Reshaping a minibinder for the SOUL heme-binding protein

A tryptophan, following two prolines on a loop, is the landmark of this site on the SOUL heme-binding protein of fabids. The binder is a helical miniprotein of 78 residues. Every structure and binding outcome here comes from prediction, and none has been measured.

Target sequence: MGTVFGKISVETPNYKVIHSTALYEIRQYAPSVVAQFTYDPSDLKGNKDGGFTVLANYIGALGNPQNTKPEKIAMTAPVITKTQNPESEKIAMTAPVVTREEKGKRMVTMEFLLPAKYGKAEDAPKPVDERVVIREEGERKYGVVGFAGVATEEVVAEKVEKLKESLEKDGYKIIGDYILARYNPPWTLPPFRTNEVMIPIE

Starting binder: EILEELREIARSLPSSVRDEFFKVIDYAEKQGYDESVLNTVKRILRQAKKAEDEKELQEKLNFAEEFMIFMAWEDENQ

At the start, binder helices 2 and 4 meet that tryptophan, W187. Helix 3 lies against target D49 and L62, and helix 4 also covers target F52 and M75. Each mutant is made from the best design so far, initially the starting binder, and compared with it.

1. Binder E20 grazes target W187, while F63 rests on target F52, A56, A61 and M75. What does E20K+F63S do? It is predicted to bind far more weakly, with no reliable placement on the target. Serine probably leaves the hydrophobic patch uncovered, although the charge reversal may contribute.

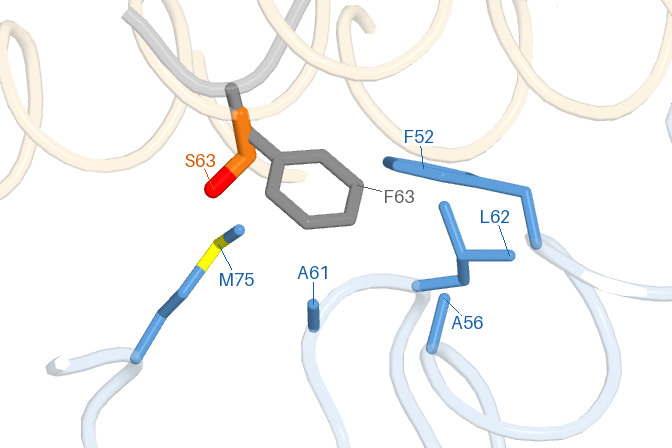
F63S overlaid on the earlier pose, with the old side chain gray, the new one orange, and target F52, A61 and M75 blue. Only one of the repeated predictions is pictured each time, with dashes for its possible hydrogen bonds; the discussion ignores those that don't recur across predictions.

2. Binder D34, in a loop, only brushes target G46. How does D34L fare? It is far inferior by the score, and no convincing complex forms. So faint a contact does not explain this; the aspartate may support the binder's own loop.

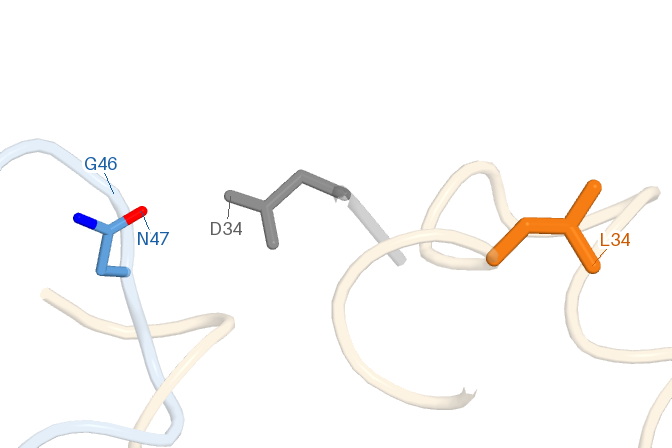
D34L overlaid on the earlier pose, near target G46 and N47.

3. Y27 on binder helix 2 lies against target P186 and W187. What follows from Y27L? The replacement is predicted to be strongly deleterious, leaving the binder's placement uncertain. Leucine is hydrophobic but lacks the flat face that probably suits these rings.

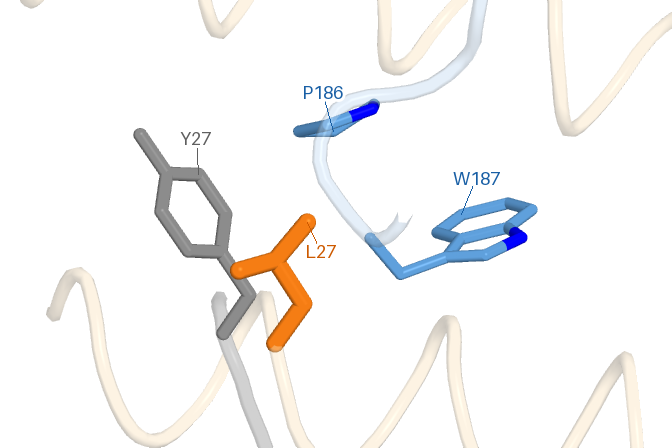
Y27L beside target P186 and W187.

4. M71 on binder helix 4 leans on target K48. What is the effect of M71F? Predicted binding is much weaker, with no dependable pose. A rigid ring may fit poorly where flexible methionine can follow the lysine's stalk.

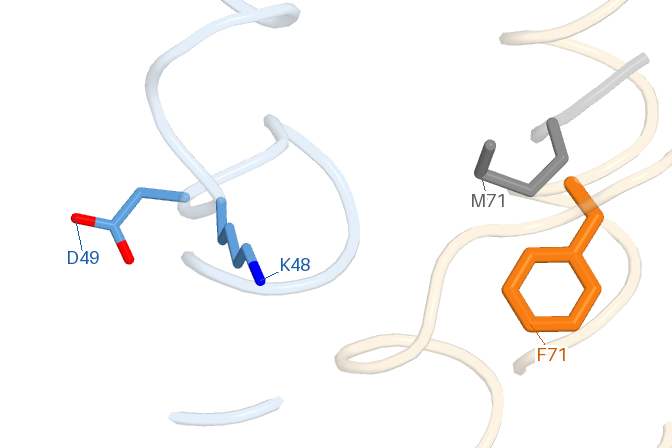
M71F beside target K48 and D49.

5. On helix 4, F63 covers the target's F52 patch and M68 touches target P186 and W187. How does F63A+M68W compare? It is far inferior by the score and finds no clear docking position. Alanine may leave a gap, or tryptophan may crowd the loop; the effects cannot be separated.

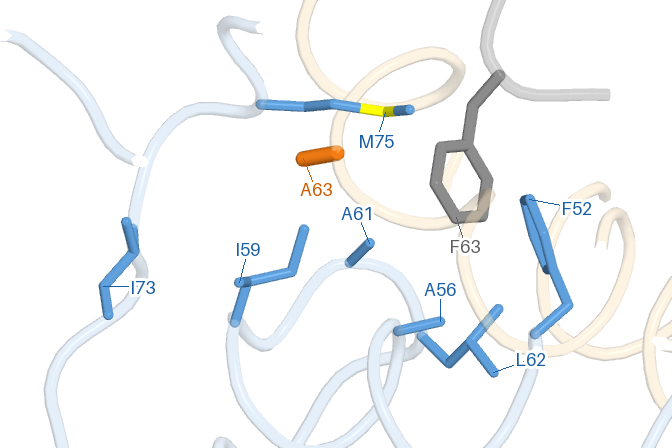
F63A overlaid on the earlier pose, among target F52, A56, A61 and M75.

6. The binder's last residue, Q78, has no lasting target contact, unlike F63 on the hydrophobic patch. What happens with F63Q+Q78I? The pair is predicted to be highly deleterious, and the modelled arrangement is unreliable. A polar amide facing nonpolar groups seems the likelier cause.

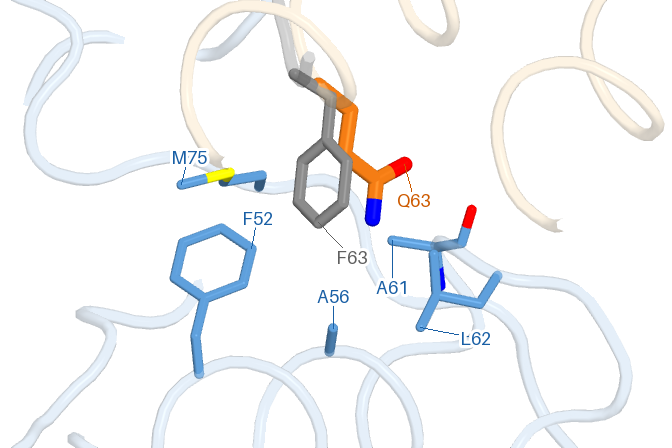
F63Q overlaid on the earlier pose, facing target F52, A61 and M75.

7. R43 on helix 3 touches target L62 and hydrogen-bonds to its backbone and to N57; N62 on helix 4 skims target S9. What does R43Q+N62D change? It is predicted to be neutral and is not kept. Binder Q43 still touches target L62, and binder D62 grazes target I8 and V10, suggesting that the arginine's hydrogen bonds are dispensable.

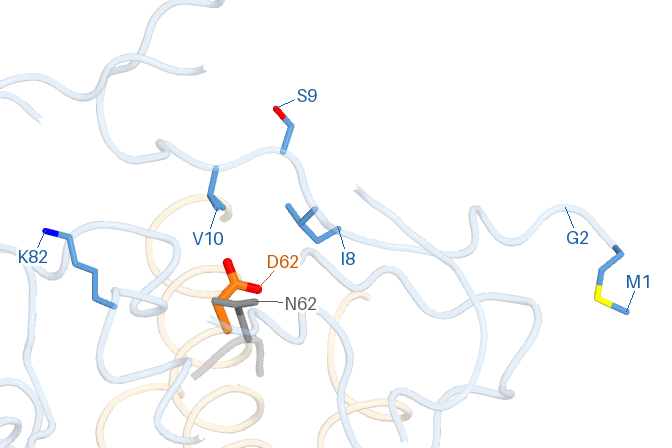
N62D near target I8, S9 and V10.

8. Binder Y27 sets its ring against target P186 and W187. How does Y27W fare? It is predicted to bind much more weakly, without a trustworthy pose. Taken with Y27L, this suggests that tyrosine's particular shape or hydroxyl matters beyond being hydrophobic or aromatic.

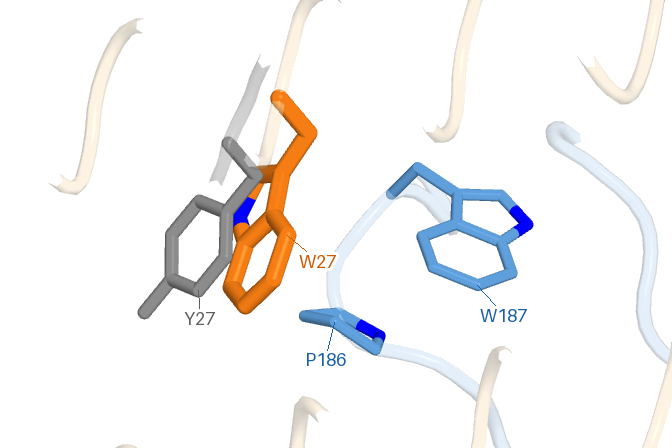
Y27W beside target P186 and W187.

9. I69 on helix 4 contacts target N184 and P185. What comes of I69R? The mutant is predicted to bind more tightly and becomes the best design so far. The binder shifts, with R69 lying against target N184. A long side chain with a polar tip may suit this partly polar stretch better than branched isoleucine.

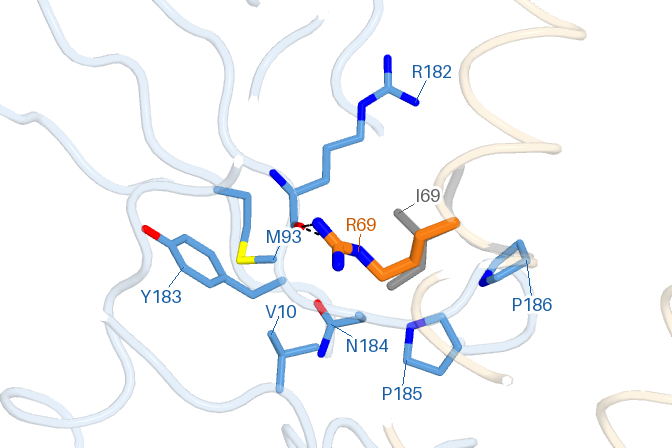
I69R beside target R182, N184 and P185.

10. Q47 on helix 3 touches target L62 and hydrogen-bonds to K72; binder M68 meets target P186 and W187, and binder R69 meets N184. What about Q47H+M68F+R69Q? It is about level by the score and is set aside. Binder H47 bonds to the target's L62 backbone, F68 keeps methionine's partners, and Q69 touches N184 and P185. The binder moves, and its F63 loses contact with target F112, so gains and losses may cancel.

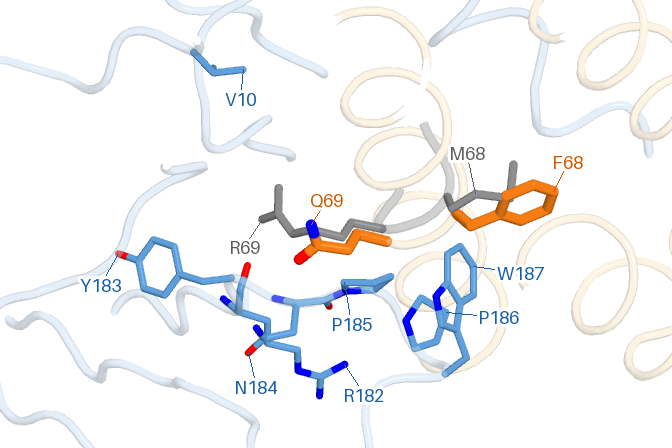
R69Q and M68F along target N184, P185, P186 and W187.

11. Binder R43 contacts target N57 and L62, and E76 on helix 4 forms a salt bridge with target R182. What does R43P+E76N do? It is predicted to be strongly deleterious, yielding no credible complex. Proline probably disrupts helix 3, and asparagine cannot supply the charge pair; either could be responsible.

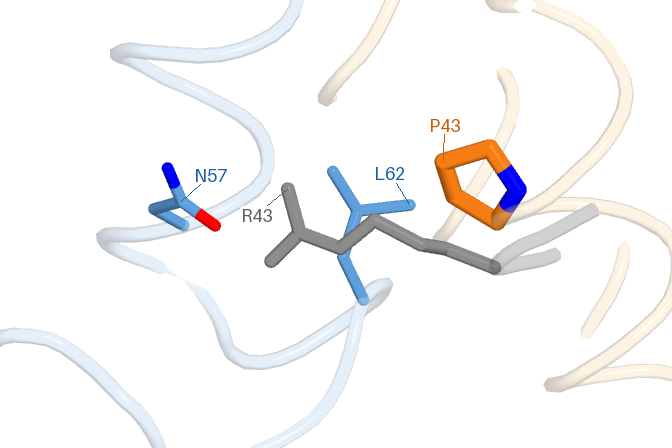
R43P overlaid on the earlier pose, near target N57 and L62.

12. Binder E20 now hydrogen-bonds to target T3, and F63 reaches target L62 and F112 as well as its original partners. How does E20F+F63S compare? It is far inferior by the score, with no settled placement. Serine at binder position 63, shared with the first mutant, is again the main suspect.

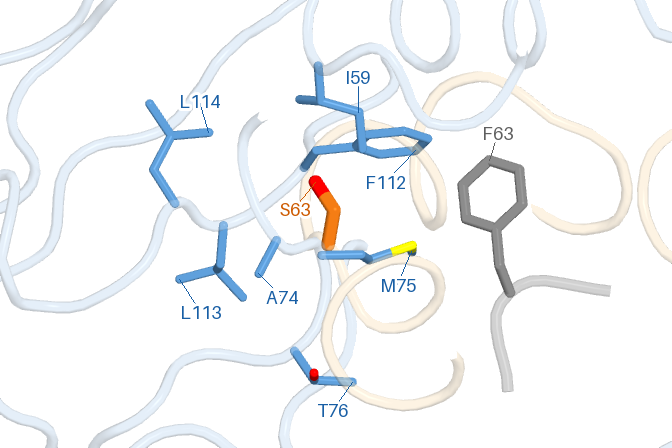
F63S overlaid on the earlier pose, near target I59, M75 and F112.

13. Binder E20 bonds to target T3, R43 meets target N57 and L62, and F67 on helix 4 covers target D49 and F52. What follows from E20R+R43I+F67R? Predicted binding is far weaker. Binder R20 has no stable partner, I43 keeps only L62, and R67 keeps only F52. Binder R69 gains target R182, but binder S36 loses its bond to D49. Placing a charge against F52 is one plausible cost.

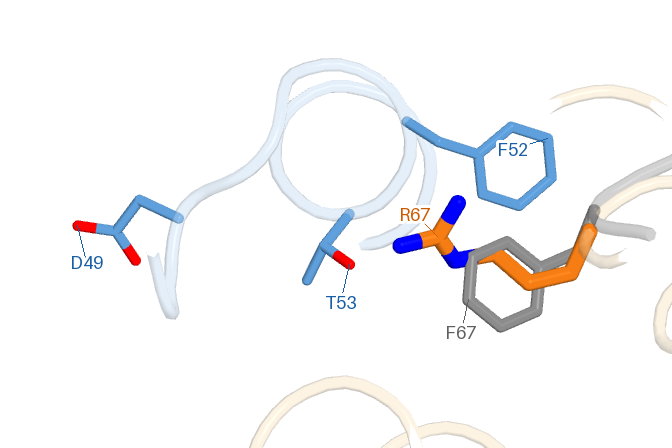
F67R beside target D49, F52 and T53.

14. K23 on helix 2 touches target V4 and W187, R69 touches target N184, and D75 on helix 4 pairs with target K48. What is the effect of K23A+R69K+D75E? It is predicted to be neutral and is not adopted. Binder A23 retains W187, K69 touches N184 and P185 and bonds to the R182 backbone, and E75 loses the salt bridge. Added contacts, including binder N62 with target V10 and binder W73 with target T81, may offset the losses.

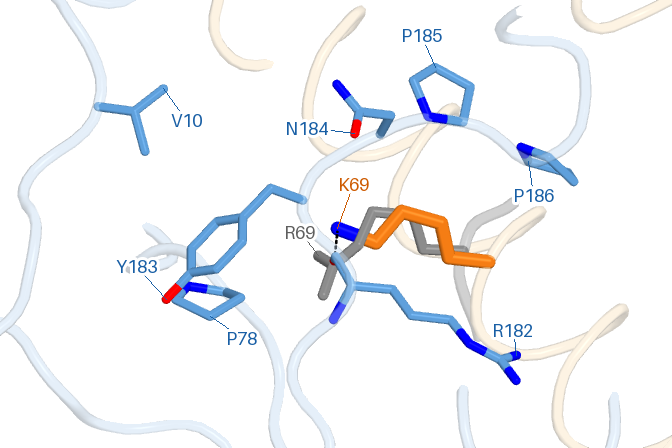
R69K beside target R182, N184 and P185.

15. Binder K23 lies on target V4 and W187, I44 on helix 3 meets target L62, and D75 bridges to target K48. How does K23W+I44L+D75K fare? It is predicted to bind far more weakly, and its position is unresolved. Binder K75 may repel K48, though added bulk at 23 or altered branching at 44 could also matter.

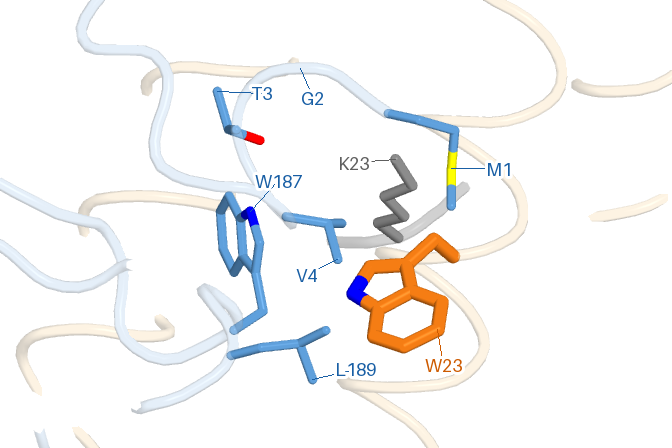
K23W near target V4, W187 and L189.

16. Binder N62 touches target S9 and bonds to its backbone, while F63 occupies the target's F52 patch. What happens with N62Y+F63V? The pair is predicted to be beneficial and is carried forward. Binder Y62 spreads over target V10, M75 and A77, and V63 retains target F52, A61 and M75. Binder Q47 gains target G63, and E66 and R69 gain target V79, while binder S36 and D75 lose their bonds to D49 and K48. Valine probably preserves enough hydrophobic cover while tyrosine extends it, but neither is tested alone.

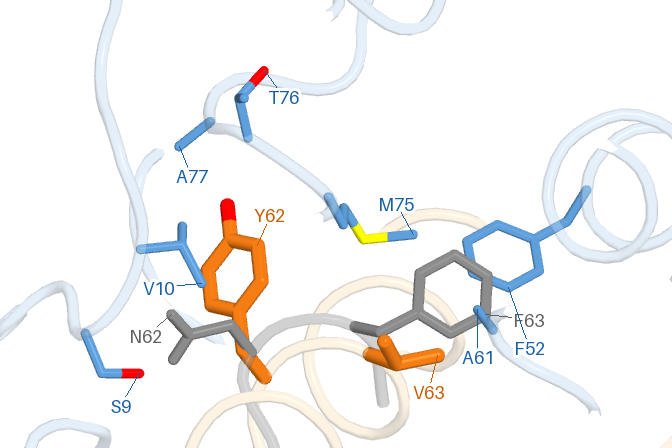
F63V and N62Y among target V10, F52, A61, M75 and A77.

17. Binder R43 hydrogen-bonds to target N57 and L62; on helix 4, E59 brushes target V10 and A74, and E65 rests on target P185 and W187. What does R43K+E59N+E65H do? It is superior by the score and is kept. Binder K43 touches L62 without the hydrogen bonds, N59 meets A74 and bonds to the M75 backbone, and H65 keeps glutamate's partners. Binder S36 bonds to target N47 and D49, and V37 meets D49, though R69 loses its V79 bond. The new bonds may help, as may binder K60 no longer sitting near the like charge of target K72.

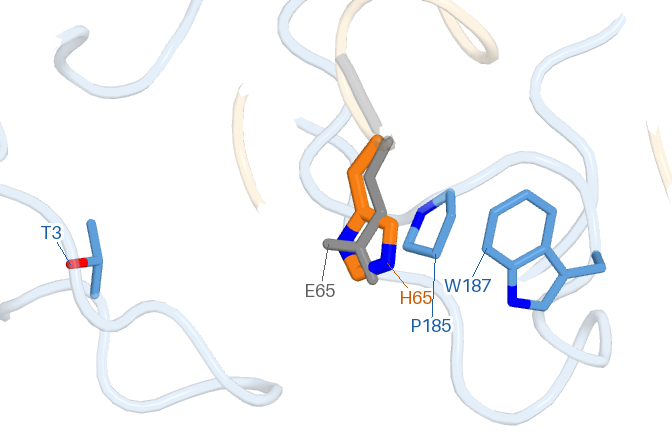
E65H beside target T3, P185 and W187.

The best design overall carries R43K+E59N+N62Y+F63V+E65H+I69R. It is predicted to bind far more tightly than the starting binder, with a confidently modelled interface.

Final binder: EILEELREIARSLPSSVRDEFFKVIDYAEKQGYDESVLNTVKKILRQAKKAEDEKELQNKLYVAHEFMRFMAWEDENQ

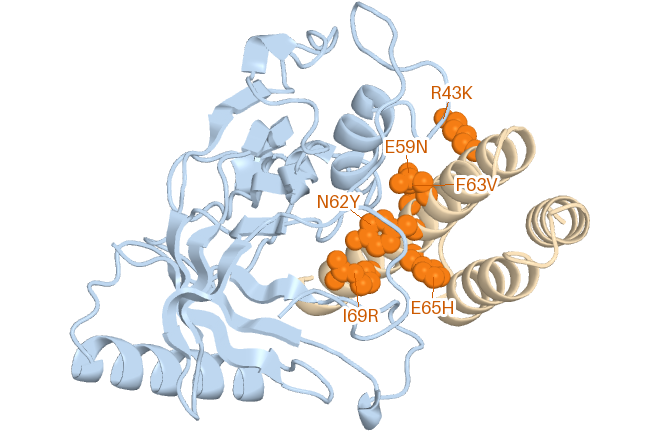
The final complex, with the target pale blue, the binder pale orange, and side chains that differ from the start as orange spheres.

The predictions favor a binder that covers two hydrophobic areas. At target P186 and W187, they favor tyrosine at binder position 27, accompanied by V24, H65 and M68. Around target F52 and M75, they favor nonpolar cover from binder position 63, either phenylalanine or, better, valine paired with Y62, with F67 and F70 alongside.

Around these areas, the models prefer a long, polar-tipped side chain at binder position 69, near target N184. Position 43 accepts arginine, lysine or glutamine against target L62. The final model also uses hydrogen bonds from binder S36, T40 and N59, and pairs binder D75 and E76 with target K48 and R182, although the D75 bridge appears dispensable.

The predictions most directly disfavor Y27L, Y27W, D34L and M71F, each tested alone. With less certainty, because other replacements accompany them, they also disfavor alanine or polar residues at binder position 63, proline within helix 3, and positive charge at 67 or 75.